The starting design was a nanobody directed at the bacterial killer suppression protein HigA.

Target sequence: MDITFADGKLQKLCEQQSVAQKKLGQVCARKLRSRLADLAAAGSVWELVSGRPHPLKGDRAGEFAVDLEGGKRLVFKPANTPIPENEEGSIDWSKVTEILVVPPTRFTRRRNDDRL

Starting nanobody: EVQLVESGGGVVQPGGSLRLSCAASGFTFSSYSMYWYRQAAGIERELIAAIGRSGRTFYVDSVKGRFTISRDNSENTMYLQMNSLRAEDTGLYYCARKNRRGYDSSGPWPGNASWGQGTLVTVSS

The predicted pose of the binder on its target:
Amino acid sequence: MDITFADGKLQKLCEQQSVAQKKLGQVCARKLRSRLADLAAAGSVWELVSGRPHPLKGDRAGEFAVDLEGGKRLVFKPANTPIPENEEGSIDWSKVTEILVVPPTRFTRRRNDDRL
Amino acid sequence: EVQLVESGGGVVQPGGSLRLSCAASGFTFSSYSMYWYRQAAGIERELIAAIGRSGRTFYVDSVKGRFTISRDNSENTMYLQMNSLRAEDTGLYYCARKNRRGYDSSGPWPGNASWGQGTLVTVSS
């Protein structure tokens, strides 16, 4: 899939292994690299299998997550224009081919901890 | 059962080229994303490249522009063309398939994958 990032710090975290190792630890950084490889190789969100791929609910409805290490997650949303919808008006994840990686929340609730 | 067999490793000089092959059997090869990993002495296995079912590719920065991953679904074979080889590329090269069952986000376990035995690449002058 085509991958974009919500900000430059998140992009560095995802693209630079040394940054990820420093911020997340070695095991989580390796999982992040593996998840990014899965996202890049997949034709759509529906093809994802590793890391318990699932849509988010509540305050993060419209976003999708894959798990990393220690309760951390890689979170993204559709970037297709227009966003694909099913007959019920919900996101049709089988047709999502472009994604925007966004900051994770909730597991370490400081403003910049997960983004840095 | 799933079998992955790497071949094409050898000794080359810096700046040289090698082409690795991964022959797959025991599963529907065309239905899976495929991965190349490498392991240098004293270091854990590292992902270097991936290729999706439709041929979409991923490379880590250290190999971008030098390595090319490809697949031939009719031959159940994945390839890694390695150009402009460096001493740092020395290591054991593995192909991998991620298992669709057995991934588990609730545990600390590494990703569940099927591996080959590896093929050795040595870059030395």

The nanobody sat mainly against the target helix spanning R30 to A41, with residues numbered sequentially along each chain. Binder Y35 (CDR1) and K98 (CDR3) converged on target D38, while F58 (CDR2) lay along the helix. Two CDR2 arginines, R53 and R56, paired with target E47 and D2, respectively, and framework residues met target R30 and R33. All structures and binding outcomes described here were computed, not measured.

Step 1 combined R53Y in CDR2 with S105M in CDR3. R53 had formed a salt bridge with target E47, whereas S105 only grazed target R52. The variant ranked far lower than the start, which remained the baseline, and could not be placed reliably on the target. Loss of the charge pair was a plausible cause, although neither change was tested alone.

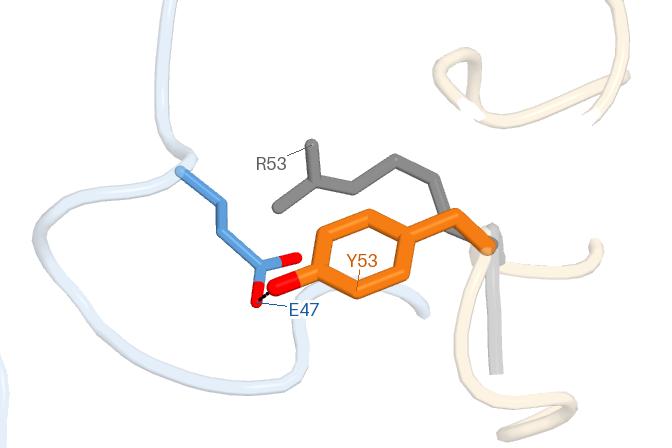
R53Y is shown near target E47, with the old side chain in gray, the new one in orange and the target in blue. Each close-up shows one of several predicted models, with close polar atoms joined by dashes; the text counts only contacts that most of the models share.

Step 2 made F58Y, at a ring that rested against target R33, L36, A37 and A40. The result was a better predicted binder and became the baseline. Tyrosine kept those contacts and added a hydrogen bond to R33, suggesting that its hydroxyl suited the polar edge of this largely nonpolar patch.

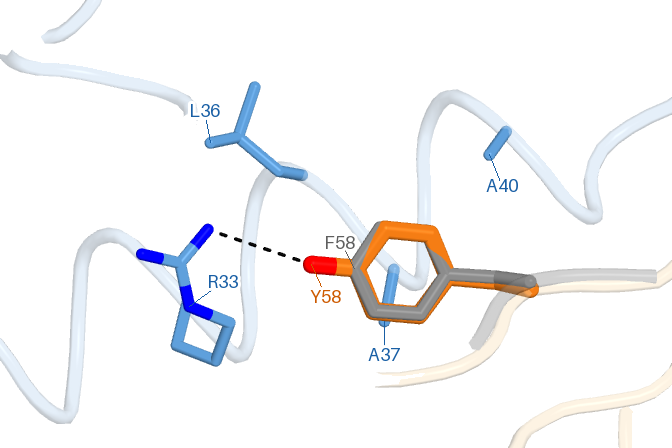
F58Y is shown with target R33, L36, A37 and A40.

Step 3 introduced K98L. The lysine had formed a hydrogen bond with target S34 and a salt bridge with D38, despite lying near the positive charge of R35. The change was expected to reduce affinity sharply, and no dependable binding arrangement emerged. Leucine could supply neither polar interaction, which probably outweighed any relief from repulsion.

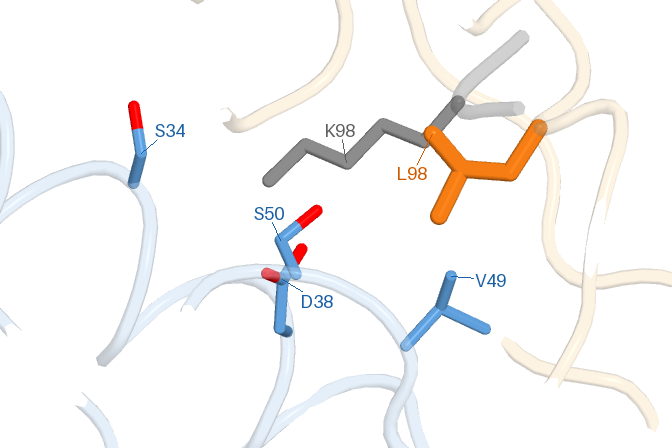
K98L is shown with target S34, D38, V49 and S50.

In step 4, K98F replaced the same partner of target S34 and D38 with an aromatic ring. This variant was a much poorer predicted binder, with no well-defined position on the target. A larger nonpolar surface apparently could not stand in for the charged amine.

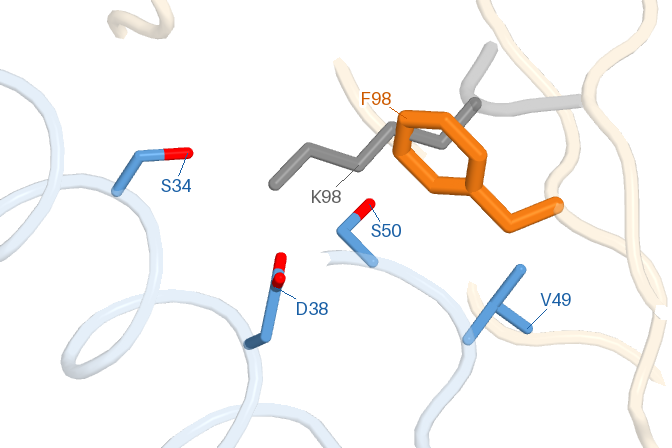
K98F is shown with target S34, D38, V49 and S50.

Step 5 tried K98S, placing a small polar residue where lysine had reached target S34 and D38. It ranked far lower, and its placement was uncertain. Serine can form hydrogen bonds but is short and neutral, so all three replacements pointed to a need for lysine's charge, reach or both.

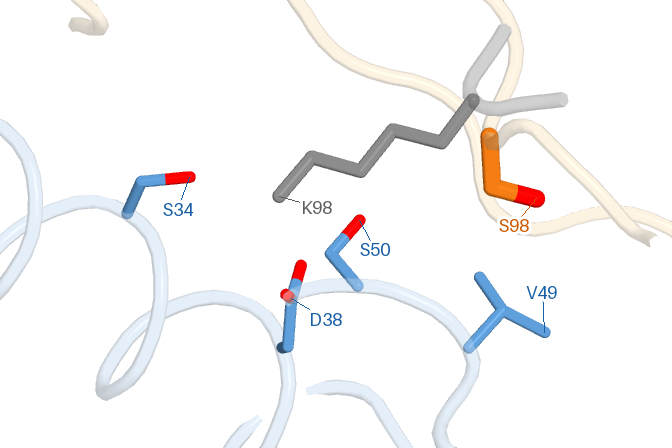
K98S is overlaid on the baseline pose, beside target S34, D38, V49 and S50.

Step 6 paired Y35R with A50V in CDR2. Y35 had hydrogen-bonded to target D38, and A50 lightly touched target A37 and A41. Predicted binding weakened greatly, leaving no trustworthy pose. Arginine may have fitted poorly, or valine may have crowded the helix, but the two effects could not be separated.

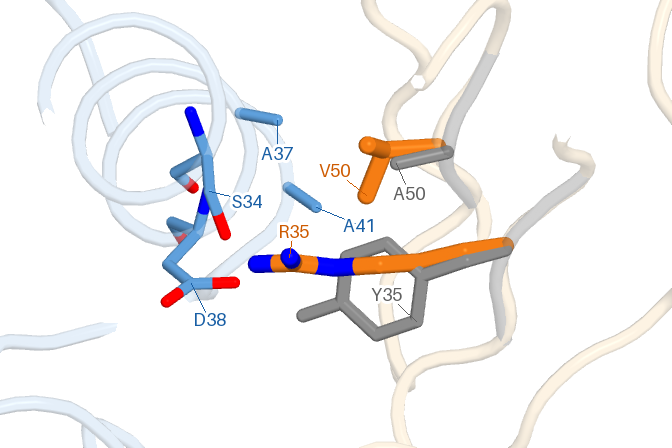
Y35R and A50V are overlaid on the baseline pose, beside target S34, A37, D38 and A41.

Step 7 made P110N at a CDR3 position with no consistent target contact. The ranking was essentially unchanged, and proline was retained. Although the pose shifted, asparagine also found no lasting partner, which may explain the neutral result.

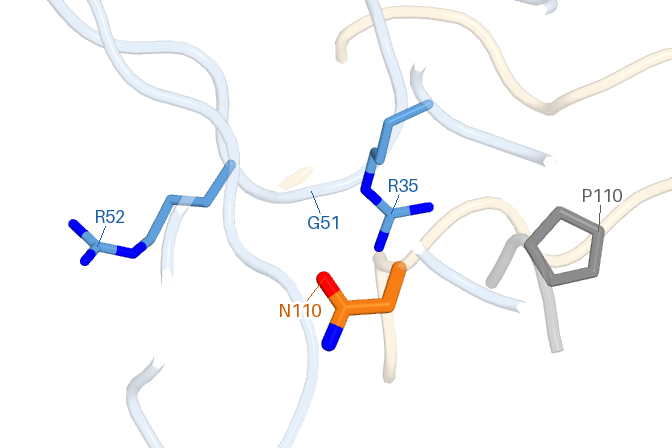
P110N is shown with target R35, G51 and R52, with the previous binder overlaid on the new pose.

Step 8 combined Y58W with S106G in CDR3. Y58 had covered target R33, L36, A37 and A40 and hydrogen-bonded to R33, while S106 made a backbone hydrogen bond to target K31. Together the changes were expected to enhance affinity, and both entered the baseline. W58 lay against R33, A37 and A40 without the hydrogen bond or the L36 contact, and G106 only brushed K31. Binder K98 also lost its close packing against target D38 but kept the salt bridge. These contacts did not explain the gain, and neither change could be credited alone.

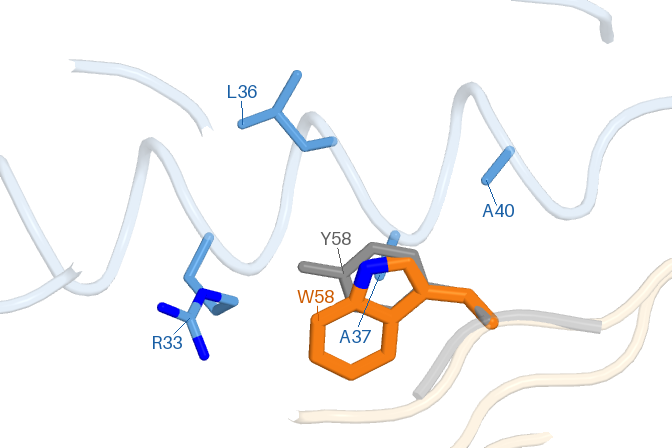
Y58W is shown with target R33, L36, A37 and A40.

Step 9 introduced S33I in CDR1, where serine had scarcely reached target A41. The variant ranked higher and was carried forward. Isoleucine nestled against target A41 and A42, and binder K98 gained contact with target S50. The larger nonpolar side chain probably filled space beside the two alanines that serine had left open.

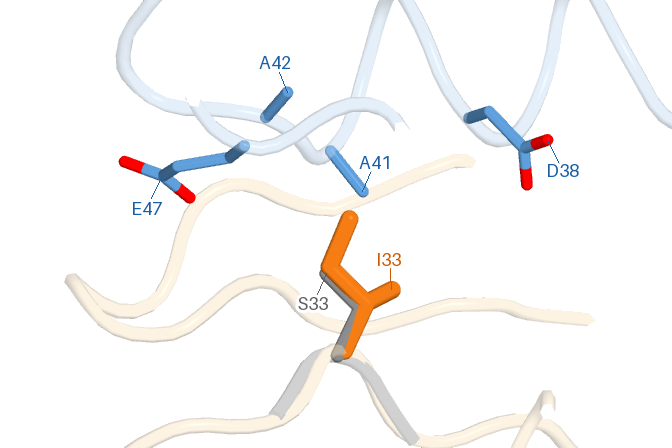
S33I is shown with target D38, A41, A42 and E47.

Step 10 joined W58F to P110D. The tryptophan had contacted target R33, A37 and A40, while the proline had no regular partner. Predicted binding stayed about level, so the baseline stood. Phenylalanine covered the same residues plus L36, and aspartate grazed target S50. Either ring appeared workable here, unless the two changes offset each other.

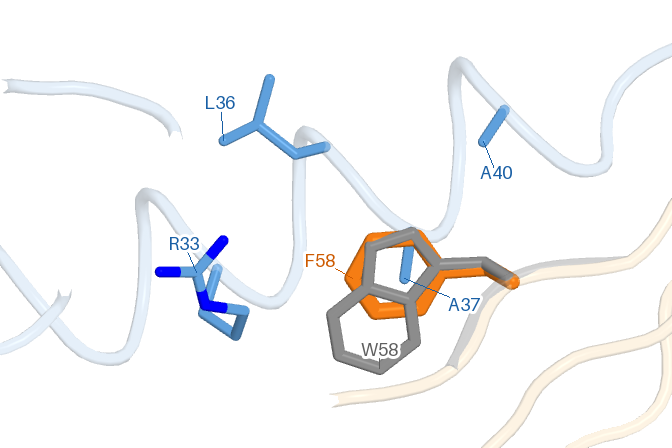
W58F is shown with target R33, L36, A37 and A40.

In step 11, G102Q added a side chain to a CDR3 residue that had only skimmed target V49. The variant ranked alongside the baseline and was not adopted. Glutamine made marginal contact with target R52, apparently trading one peripheral touch for another.

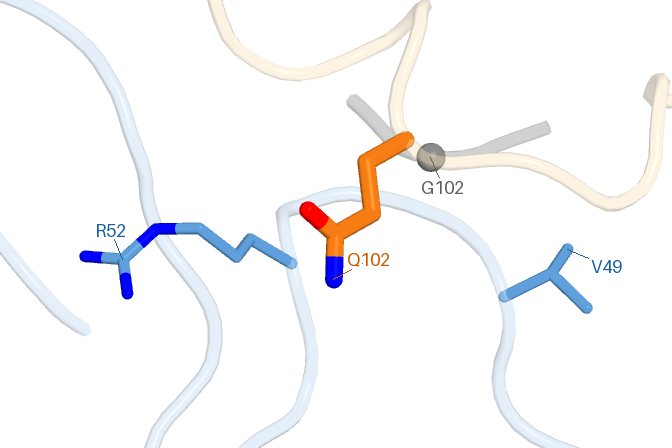
G102Q is shown with target V49 and R52.

Step 12 combined G102L and D104Y in CDR3. G102 had lain at the edge of target V49, and D104 had formed a salt bridge with target R35. The pair gave a poorer predicted binder. Neither new residue held a consistent contact, and binder K98 no longer rested against target S50. Removal of the charge pair was a likely contributor, though an effect of leucine could not be excluded.

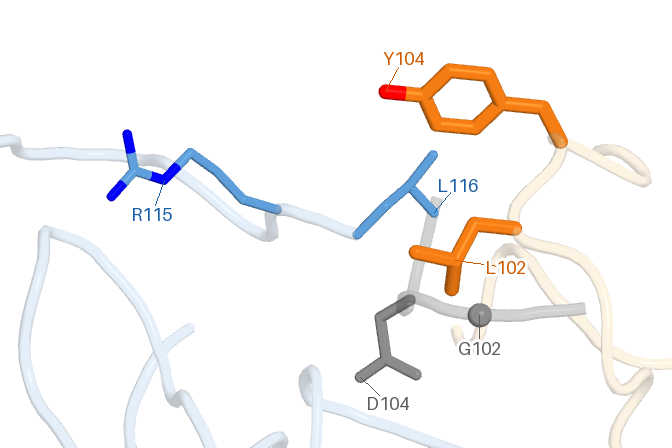
D104Y and G102L are shown with target R115 and L116, with the previous binder overlaid on the new pose.

Step 13 made R56W, replacing an arginine that lay against target M1 and A41 and paired with D2. The change was predicted to weaken binding severely, and the complex could not be modelled with confidence. A rigid, neutral ring presumably could not reproduce arginine's flexible reach to the acidic side chain.

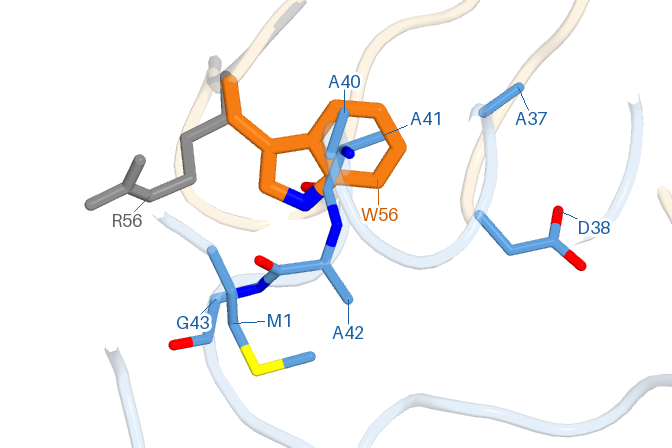
R56W is overlaid on the baseline pose, beside target M1, A37, D38 and A40 to G43.

Step 14 tested R100K in CDR3, where arginine had made faint contact with target V49. Expected affinity hardly moved, and arginine stayed. Lysine fitted more closely against V49, but the extra contact seemed to count for little.

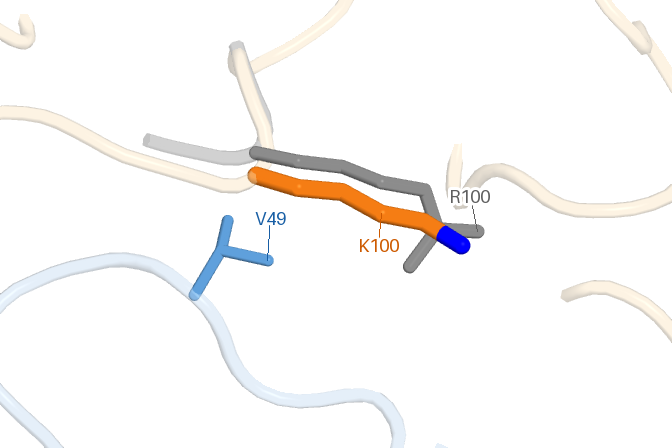
R100K is shown with target V49.

Step 15 introduced R56H at the arginine that engaged target M1, D2 and A41. This variant ranked lower than the baseline. Histidine retained only the A41 contact, and binder K98 lost its packing against target S50. Being shorter and mostly neutral, histidine probably suffered from the missing salt bridge, although it may have been easier to accommodate than tryptophan.

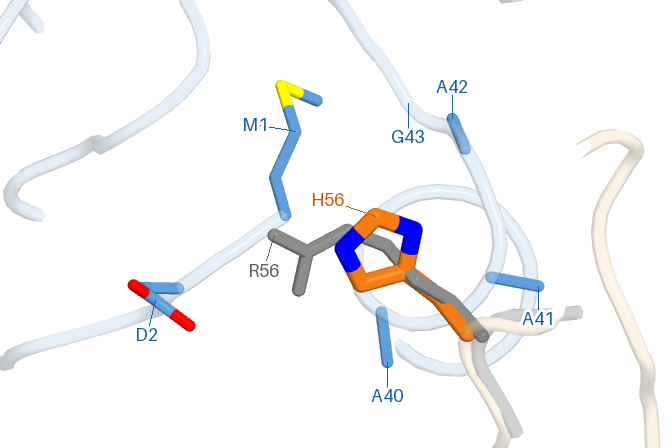
R56H is shown with target M1, D2 and A40 to G43.

Step 16 made Y35K, exchanging the tyrosine that hydrogen-bonded to target D38. A large reduction in affinity was predicted. Lysine formed a salt bridge with D38 and a hydrogen bond to target S34, but binder I33 lost contact with target A41 and A42. As may have happened with arginine, a second positive residue could have competed with binder K98 for the same partners and disturbed the neighboring fit.

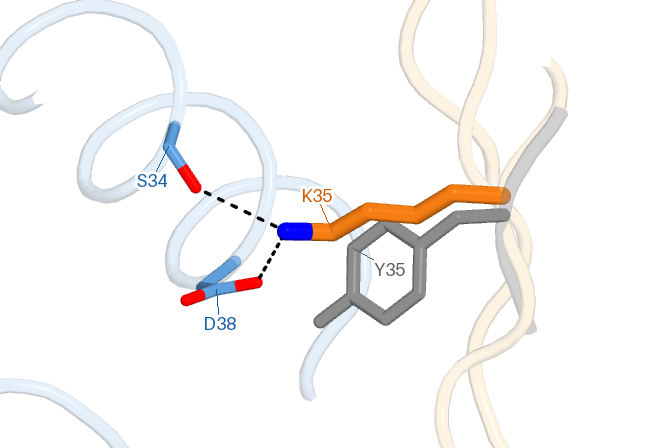
Y35K is shown with target S34 and D38.

The best design overall was the baseline set in step 9. It differed from the start by S33I, F58W and S106G, ranked far higher, and had a confidently predicted interface.

Final nanobody: EVQLVESGGGVVQPGGSLRLSCAASGFTFSSYIMYWYRQAAGIERELIAAIGRSGRTWYVDSVKGRFTISRDNSENTMYLQMNSLRAEDTGLYYCARKNRRGYDSGGPWPGNASWGQGTLVTVSS

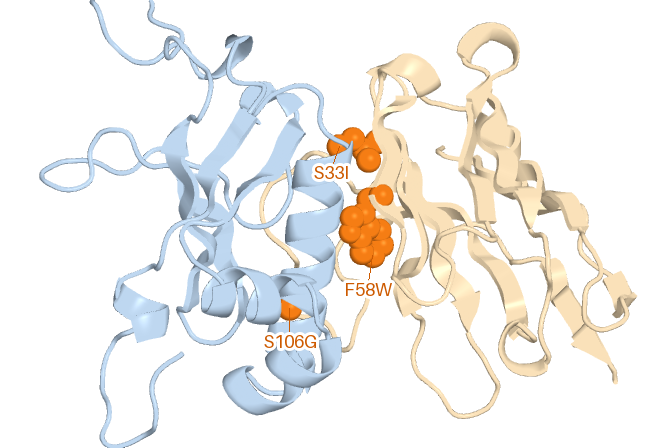
The final complex is shown with the target in pale blue, the binder in pale orange and the side chains that differ from the start as orange spheres.

Overall, the predictions favored a binder that covered the alanine-rich surface of HigA and matched the charges around it. Nonpolar contact came from isoleucine at binder position 33 and an aromatic ring at 58, where tyrosine outranked phenylalanine but tryptophan's advantage was never isolated. Target D38 was best served by binder K98 together with a neutral Y35, and target D2 by the long, positive R56. Retaining binder R53 near target E47 and the acidic D104 near target R35 was also favored, though only on evidence from paired changes. Binder positions 100, 102 and 110 tolerated some substitutions without benefit. The predictions argued against removing the charge at 56 or 98, and against adding a positive one at 35, even when it created a new salt bridge.